# Side-chain swaps in a nanobody against a ribonucleotide reductase activating protein

The target was the activating protein of a class III (anaerobic) ribonucleotide reductase from Halanaerobiales, or possibly one domain of it.

Target sequence: MKLAGLQKTSVIDFPDQISAVVFTQGCNFYCPYCHNSQLIPLKLPPGKESMPEKYFFDFLKTRKNLLDGVTITGGEPLLQPDLKEFMLKIKNDYELLLKLDSNAANPKKLKELIEADLIDYLAVDIKFSWANYGKLAPNDLISKIKKSAALIIDSDLDYELRTTVVPGLHDKAEIEKIAQQIEGADKFFIQNFRPINTLDPDLRKQRSFAPSELEEFKITAEKYLENVEIRD

Starting nanobody: EVQLVESGGGLVQPGRSLTLSCAASGFTIGDYYTGWYRQAPGKQRELVAAIAGSDIEYADSVKGRFTISRDNAKNSIYLQMNSLRPEDTALYYCAAGVRIGGVLKIYWGQGTQVTVSS

Computed backbone of the complex, before any changes:
Amino acid sequence: MKLAGLQKTSVIDFPDQISAVVFTQGCNFYCPYCHNSQLIPLKLPPGKESMPEKYFFDFLKTRKNLLDGVTITGGEPLLQPDLKEFMLKIKNDYELLLKLDSNAANPKKLKELIEADLIDYLAVDIKFSWANYGKLAPNDLISKIKKSAALIIDSDLDYELRTTVVPGLHDKAEIEKIAQQIEGADKFFIQNFRPINTLDPDLRKQRSFAPSELEEFKITAEKYLENVEIRD
Amino acid sequence: EVQLVESGGGLVQPGRSLTLSCAASGFTIGDYYTGWYRQAPGKQRELVAAIAGSDIEYADSVKGRFTISRDNAKNSIYLQMNSLRPEDTALYYCAAGVRIGGVLKIYWGQGTQVTVSS
């Protein structure tokens, strides 16, 4: 595991749970609105090393009675070849719940983790409608994300699908297309864009959506989905 | 009943200091995770500082400027905010993870506004 960071305690990242948040290095997407653009390179910055897994597990030992779980996020955790073994150790040796954040561009790996009962909560980014995803990802990754979405919707997992909405990239029509394409999803979150530390510096000058605009997106998505919430 | 009550917010000039207080009732503050979170207009709530046992954690954006402390006798936590910047403008919340009936539950205060402007 290339571990680039640790937030020791969070009450906001794992729904209804108190969790540590561990960040992996490397991502296969270059989202212009990415808030963690330092995690995108596959290699750590010069002079920085991966956090030793021993340090992380020693930390968990000291926090056993104060945490419900671990949130695994970062760039893209599914890029880590030893993710399954890392998750197994957390579950089996520390008896903690696991939340996984992913762009879901690896349905095979995701299915393996699901079948191993390693995921207690799954958060997947659906960044655009399938027709507009080509601006962010090549067609072979889009087909993989579609497979992952279908797998998740058909699963018994506790999960959320979420879209970060960005002025100039998302409008009401785009939200409607997204909602149609994930029809049957148990939970959908509309997450407001934050113009901070974005990969595209021009987006640092962009506003977030107003609460009324987010409410319009929610109403639009509710035509197709029963459980739509706003994260602002 | 678990309650968290923040105080000490206000309007301050850039470069000045402010101290926030959070008074806790219904639980012993030293036994649990407690911390400060903030939410700026149009932004998501984010960690500022947290304390659990002897362990203290800060967001990168506030390291070296902000200090969290705990007073077990007053059942309170504090946030000393030095060298304040306009980007520190936010509603500041106290939070706690408290075990009730064997289950950890998350509690929030109502928040105190900090505004940094000239």
């Amino acid at each position: 595991m290339k571990l680039a960071g640790l937030q020791k305690t969070s009450v906001i990242d794992f729904p209804d749970q108190i969790s540590a948040v561990v960040f992996t290095q490397g991502c296969n997407f270059y989202c212009p609105y990415c808030h963690n653009s330092q995690l995108i390179p596959l290699k750590l910055p010069p002079g920085k090393e991966s956090m030793p897994e021993k340090y992380f597990f020693d930390f968990l030992k000291t926090r056993k009675n104060l945490l419900d779980g671990v949130t695994i996020t970062g760039g893209e955790p599914l890029l880590q070849p030893d993710l399954k073994e890392f998750m197994l150790k957390i579950k089996n040796d520390y008896e903690l719940l696991l939340k996984l954040d992913s762009n879901a561009a690896n349905p095979k790996k995701l299915k393996e983790l699901i079948e191993a009962d390693l995921i207690d909560y799954l958060a997947v980014d659906i960044k655009f409608s399938w027709a507009n995803y080509g601006k962010l990802a090549p067609n072979d990754l889009i087909s993989k994300i579609k497979k992952s979405a279908a797998l998740i919707i058909d699963s018994d997992l506790d999960y959320e699908l979420r879209t970060t909405v960005v002025p100039g990239l998302h409008d009401k029509a785009e939200i409607e297309k997204i909602a149609q394409q994930i029809e049957g999803a148990d939970k959908f979150f509309i997450q407001n864009f934050r113009p901070i530390n974005t990969l595209d510096p021009d987006l640092r000058k962009q506003r977030s959506f107003a609460p009324s605009e987010l409410e319009e997106f929610k109403i639009t998505a509710e035509k197709y989905l029963e459980n739509v919430e706003i994260r602002d | 009943e678990v309650q968290l009550v923040e105080s000490g917010g206000g309007l301050v000039q850039p470069g000045r200091s402010l101290t926030l207080s959070c008074a806790a009732s219904g639980f012993t503050i030293g036994d649990y995770y407690t911390g400060w979170y903030r939410q700026a207009p149009g932004k998501q709530r984010e960690l500022v500082a947290a304390i659990a046992g002897s362990d203290i954690e800060y967001a990168d954006s506030v390291k070296g400027r902000f200090t969290i402390s705990r007073d077990n006798a007053k059942n309170s936590i504090y946030l000393q905010m030095n060298s304040l910047r306009p980007e520190d403008t936010a509603l500041y919340y106290c939070a706690a993870g408290v075990r009730i009936g064997g289950v950890l539950k998350i509690y929030w205060g109502q928040g105190t506004q900090v505004t940094v402007s000239s």

The site centred on target loop residues K8 to I12 and D16 to I18, together with helical R63, N65 and L66 and the nearby loop residue D68. Numbering is sequential along each chain and follows no antibody scheme. All complexes were modelled, and the binding outcomes were predicted from them rather than measured.

Initially, binder Y33, Y37, I106 and W108 surrounded target V11. In CDR2, D55 and E57 lay by target K8, while R99 and L104 of CDR3 met the target stretch from N65 to D68. Each candidate was made from the running best and compared with it.

## 1. S54G

S54G left predicted binding about the same and was not kept. Neither residue at this CDR2 position held a steady contact with the target. Nearby, the binder's A52 backbone gained a hydrogen bond to target R63 and its D55 settled against target K8, without evident benefit.

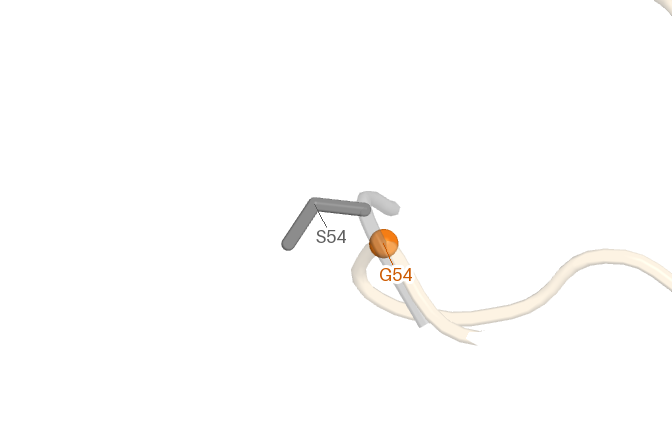
S54G, with the old side chain gray and the new residue orange; target residues, otherwise blue, are too distant to appear. Dashes in these pictures mark polar contacts in a single prediction; only those that persist from model to model count as bonds in the text.

## 2. E57N

E57N was predicted to diminish binding sharply and was dropped. This CDR2 glutamate had rested against target Q7 and K8 and hydrogen-bonded to the backbone of K8 and T9. The candidate could not be placed reliably; a shorter, neutral side chain probably served those backbone groups poorly.

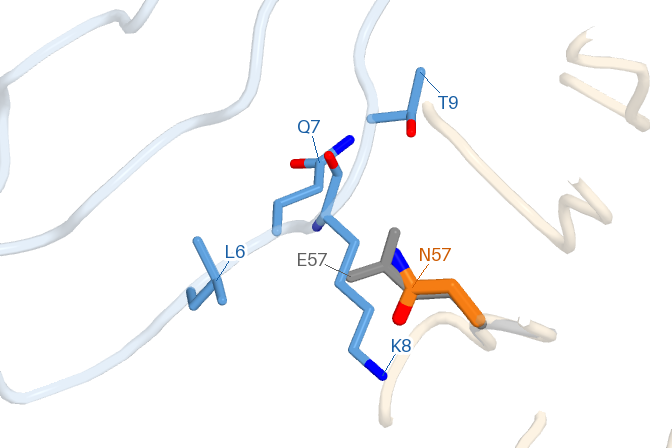
E57N laid onto the earlier pose, beside target Q7, K8 and T9.

## 3. Y33E and D55S

Together, Y33E and D55S greatly diminished predicted binding, so neither was retained. Y33 in CDR1 had covered target T9 and V11, and binder D55 had formed salt bridges with target K8 and R63. No dependable pose emerged. A charge beside nonpolar V11 may have been costly, but the two effects could not be separated.

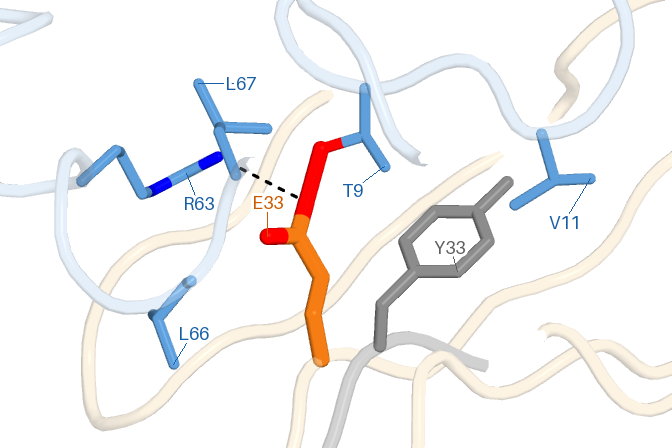
Y33E near target T9, V11, R63 and L66.

## 4. D55E

Predicted binding hardly moved with D55E, and the aspartate stayed. Glutamate touched target R63 but lost both salt bridges, suggesting that they were dispensable or compensated. Among other adjustments, binder R99 exchanged its hydrogen bond to the target's N65 backbone for a salt bridge with D68.

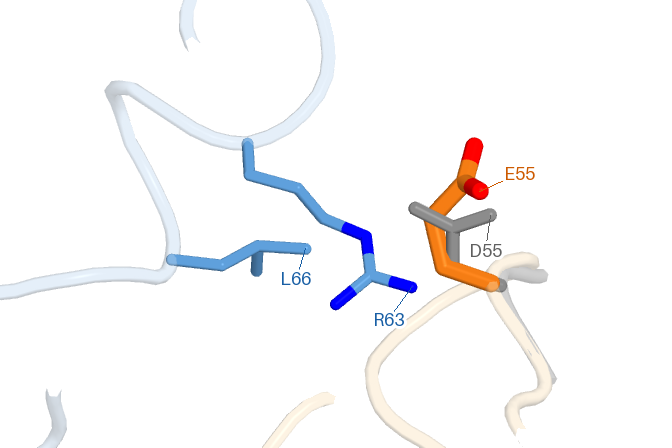
D55E beside target R63 and L66, with the old binder laid onto the new pose.

## 5. Y33R

Y33R was rejected, as it was predicted to diminish binding severely. It replaced the ring lying on target T9 and V11 with a flexible, charged chain. The model gave no trustworthy pose, but this partly nonpolar patch plausibly preferred an aromatic face.

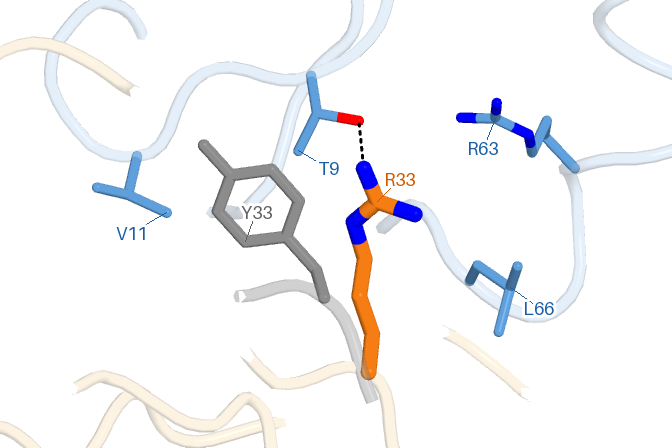
Y33R with target T9, V11, R63 and L66.

## 6. E57S and L104F

Combining E57S with L104F diminished computed binding steeply, and both were discarded. Serine was probably unable to reproduce glutamate's bonds to the target backbone, while phenylalanine added bulk where leucine had met target I18 and L66 to D68. The pose was uncertain, and neither swap could be blamed alone.

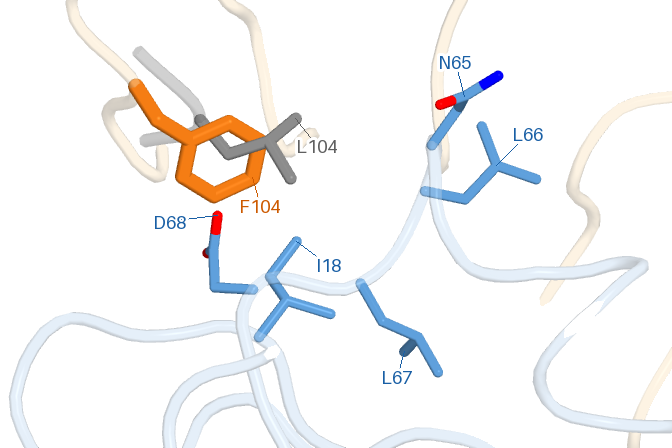
L104F among target I18 and N65 to D68.

## 7. I106F

I106F was predicted to diminish binding, leaving the starting design as the running best. The CDR3 isoleucine had fitted against target V11 and I18. A larger, rigid ring may have crowded that space, although no reliable pose was available to confirm this.

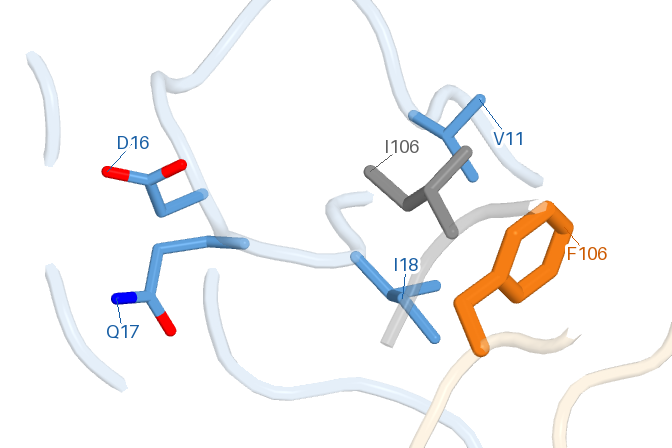
I106F beside target V11, D16, Q17 and I18.

## 8. A52F

A52F was predicted to boost binding and became the running best. The CDR2 alanine had only grazed target R63 and L66, whereas phenylalanine lay against I18 and L66, probably burying more hydrophobic surface.

The pose also shifted. Binder Y33 reached target I18, E57 added a hydrogen bond to target T9, and R99 left target N65 to pair with D68. The salt bridge from binder D55 to target K8 was among the losses.

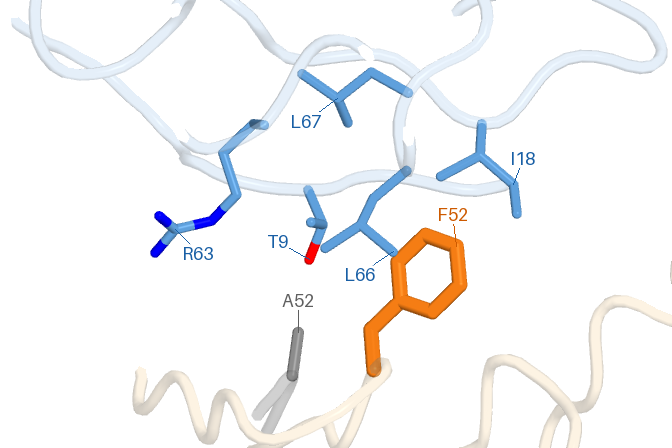
A52F among target T9, I18, R63 and L66.

## 9. E57Q

With E57Q, predicted binding diminished greatly, so glutamate remained. It had hydrogen-bonded to target T9 and to the backbone of K8 and T9; the candidate had no credible pose. Because glutamine has similar reach, the result pointed to a need for the carboxylate, whose two oxygens both accept hydrogen bonds.

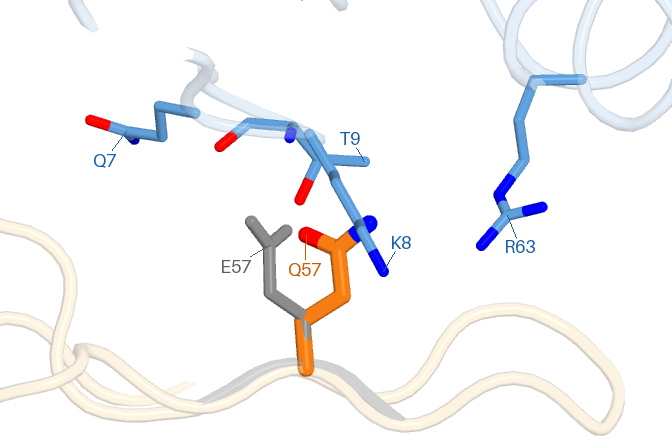
E57Q laid onto the earlier pose, near target Q7, K8, T9 and R63.

## 10. F52D

F52D was predicted to diminish binding heavily and was set aside. It removed the ring contacting target I18 and L66, and the binder's placement became uncertain. A short, charged side chain would presumably shed water there with little in return.

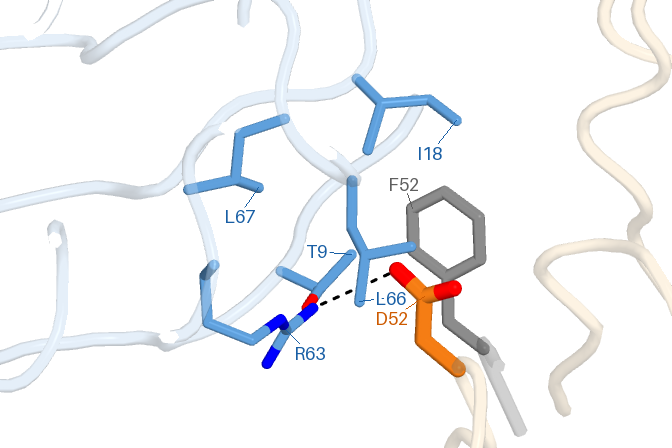
F52D near target T9, I18, R63 and L66.

## 11. R99H

R99H strongly diminished modelled binding and was not adopted. The CDR3 arginine had formed a salt bridge with target D68. Histidine, shorter and mostly neutral, was unlikely to maintain it, though its own contacts could not be established.

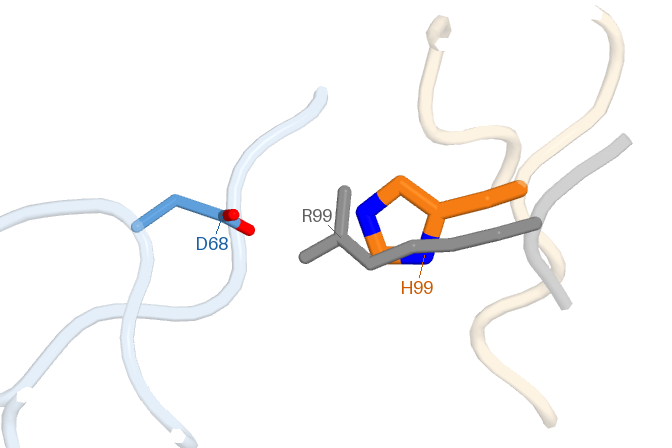
R99H beside target D68.

## 12. Y33F

Y33F made little difference to predicted binding, and tyrosine was retained. Phenylalanine still covered target T9 and V11, though no longer I18. Set against the charged replacements, this suggested that the ring mattered more than its hydroxyl.

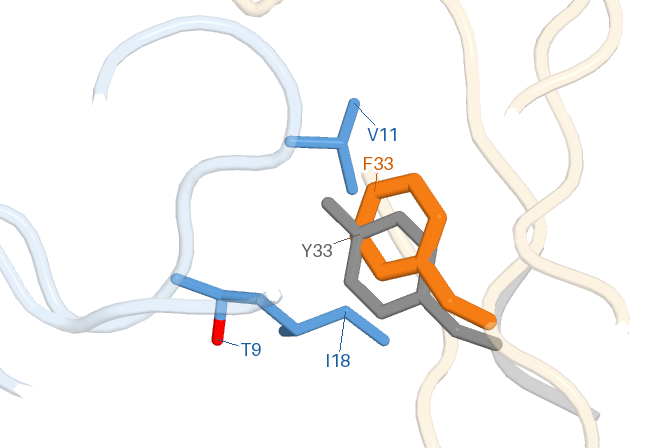
Y33F with target T9, V11 and I18.

## 13. F52E

Binding was predicted to diminish with F52E, which was not kept. Glutamate formed a hydrogen bond to target T9 and a salt bridge with R63, but gave up the contacts with I18 and L66. Binder E57 also lost its bond to the target's K8 backbone. Reaching polar partners may explain why glutamate fared less badly than aspartate.

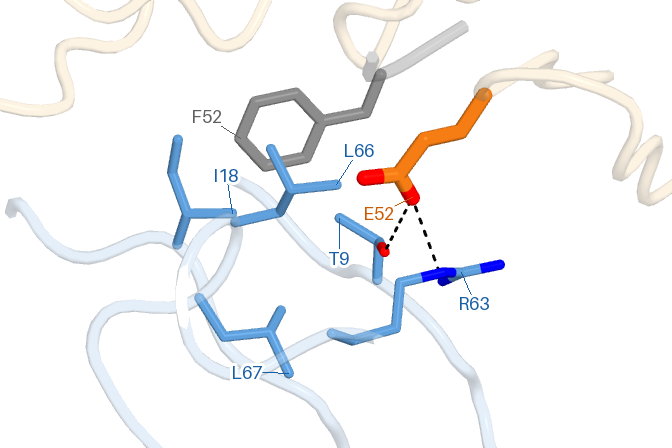
F52E among target T9, I18, R63 and L66.

## 14. R99K

R99K was predicted to diminish binding drastically, so arginine stayed. Although lysine preserved the positive charge, it yielded no convincing pose. Pairing with target D68 apparently depended on arginine's extra reach or its broad guanidinium group.

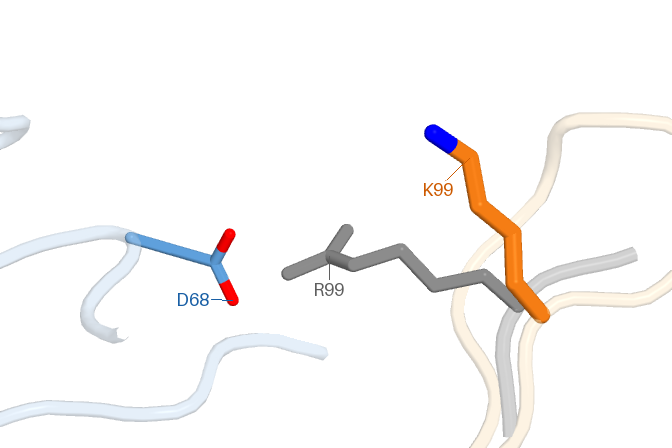
R99K laid onto the earlier pose, beside target D68.

## 15. F52L

F52L boosted predicted binding and was carried forward. Leucine kept the contact with target L66 and touched T9 in place of I18. Aromaticity thus seemed unnecessary, and the branched hydrophobic chain may have fitted more comfortably, although the contacts alone did not explain its advantage.

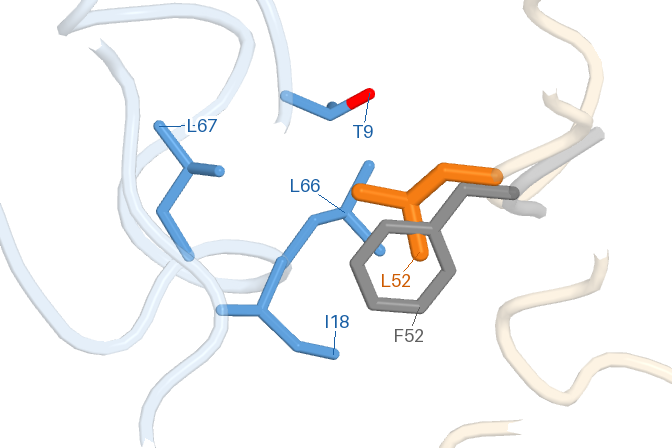
F52L with target T9, I18, L66 and L67.

## 16. L52Y and L104R

The pair L52Y and L104R was predicted to boost binding, giving a new running best. Tyrosine stayed against target L66 but lost leucine's contact with T9. Binder L104 had touched target Q17 and I18; arginine kept I18 and added a salt bridge with D68 and a hydrogen bond to the L66 backbone.

Arginine plausibly suited this spot by combining a nonpolar stem with a charged tip. Binder Y33 also gained a hydrogen bond to target T9 and contact with L66. Neither swap was tested alone, so the credit belonged to the pair.

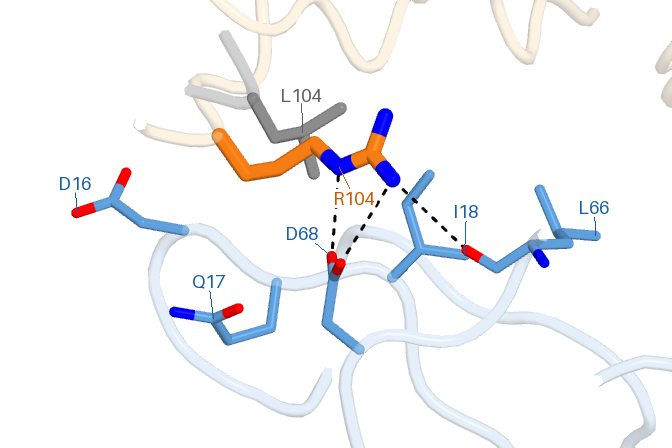
L104R among target Q17, I18, L66 and D68.

## 17. Y33G and I106V

Y33G with I106V was predicted to diminish binding by a wide margin, and neither was kept. Glycine removed a ring that had spanned target T9, V11, I18 and L66, while valine shortened the side chain touching V11 and D16. Both could have left gaps, but the pose was unreliable and their shares remained unknown.

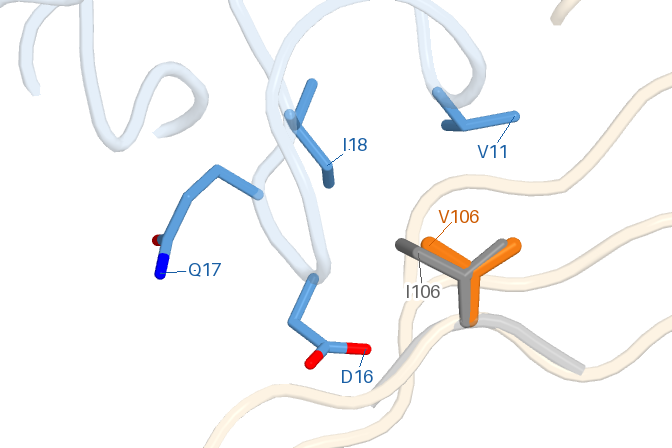
I106V laid onto the earlier pose, near target V11, D16, Q17 and I18.

## The overall best and what the predictions favored

Candidate 16 was the overall best. It differed from the start by A52Y and L104R and was predicted to bind far better, with a confidently modelled interface.

Final nanobody: EVQLVESGGGLVQPGRSLTLSCAASGFTIGDYYTGWYRQAPGKQRELVAAIYGSDIEYADSVKGRFTISRDNAKNSIYLQMNSLRPEDTALYYCAAGVRIGGVRKIYWGQGTQVTVSS

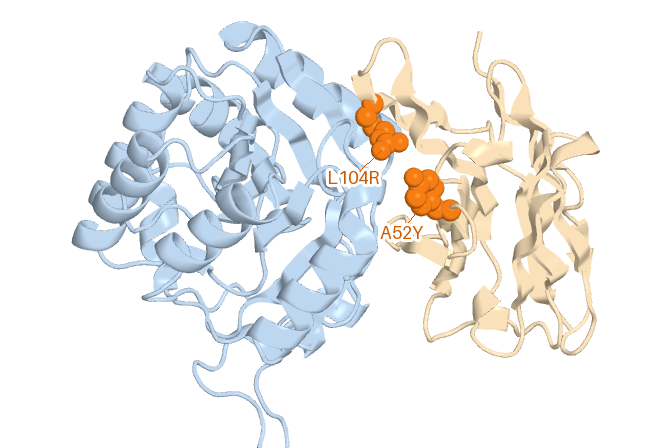
The final complex, with the target pale blue, the binder pale orange and side chains that differ from the start as orange spheres.

The predictions favored hydrophobic cover over target V11, I12, I18 and L66. Binder position 33 accepted either tyrosine or phenylalanine, and position 52 did best with a sizeable uncharged residue against target L66. Isoleucine was preferred to phenylalanine at 106. Framework Y37 and W108 covered target V11 and I12, and Q39, K43 and Q44 reached a second target patch of R194, I196 and D232, but none of these binder positions was varied.

Around that core, the models favored specific polar anchors: glutamate at binder position 57 for the target loop at T9, and arginine at 99 for target D68. A second arginine at 104 was favored in combination with Y52, while positions 54 and 55 tolerated the conservative swaps tried. The predictions argued against charge at 33 or 52, and against replacing E57 or R99, even with such close relatives as glutamine and lysine.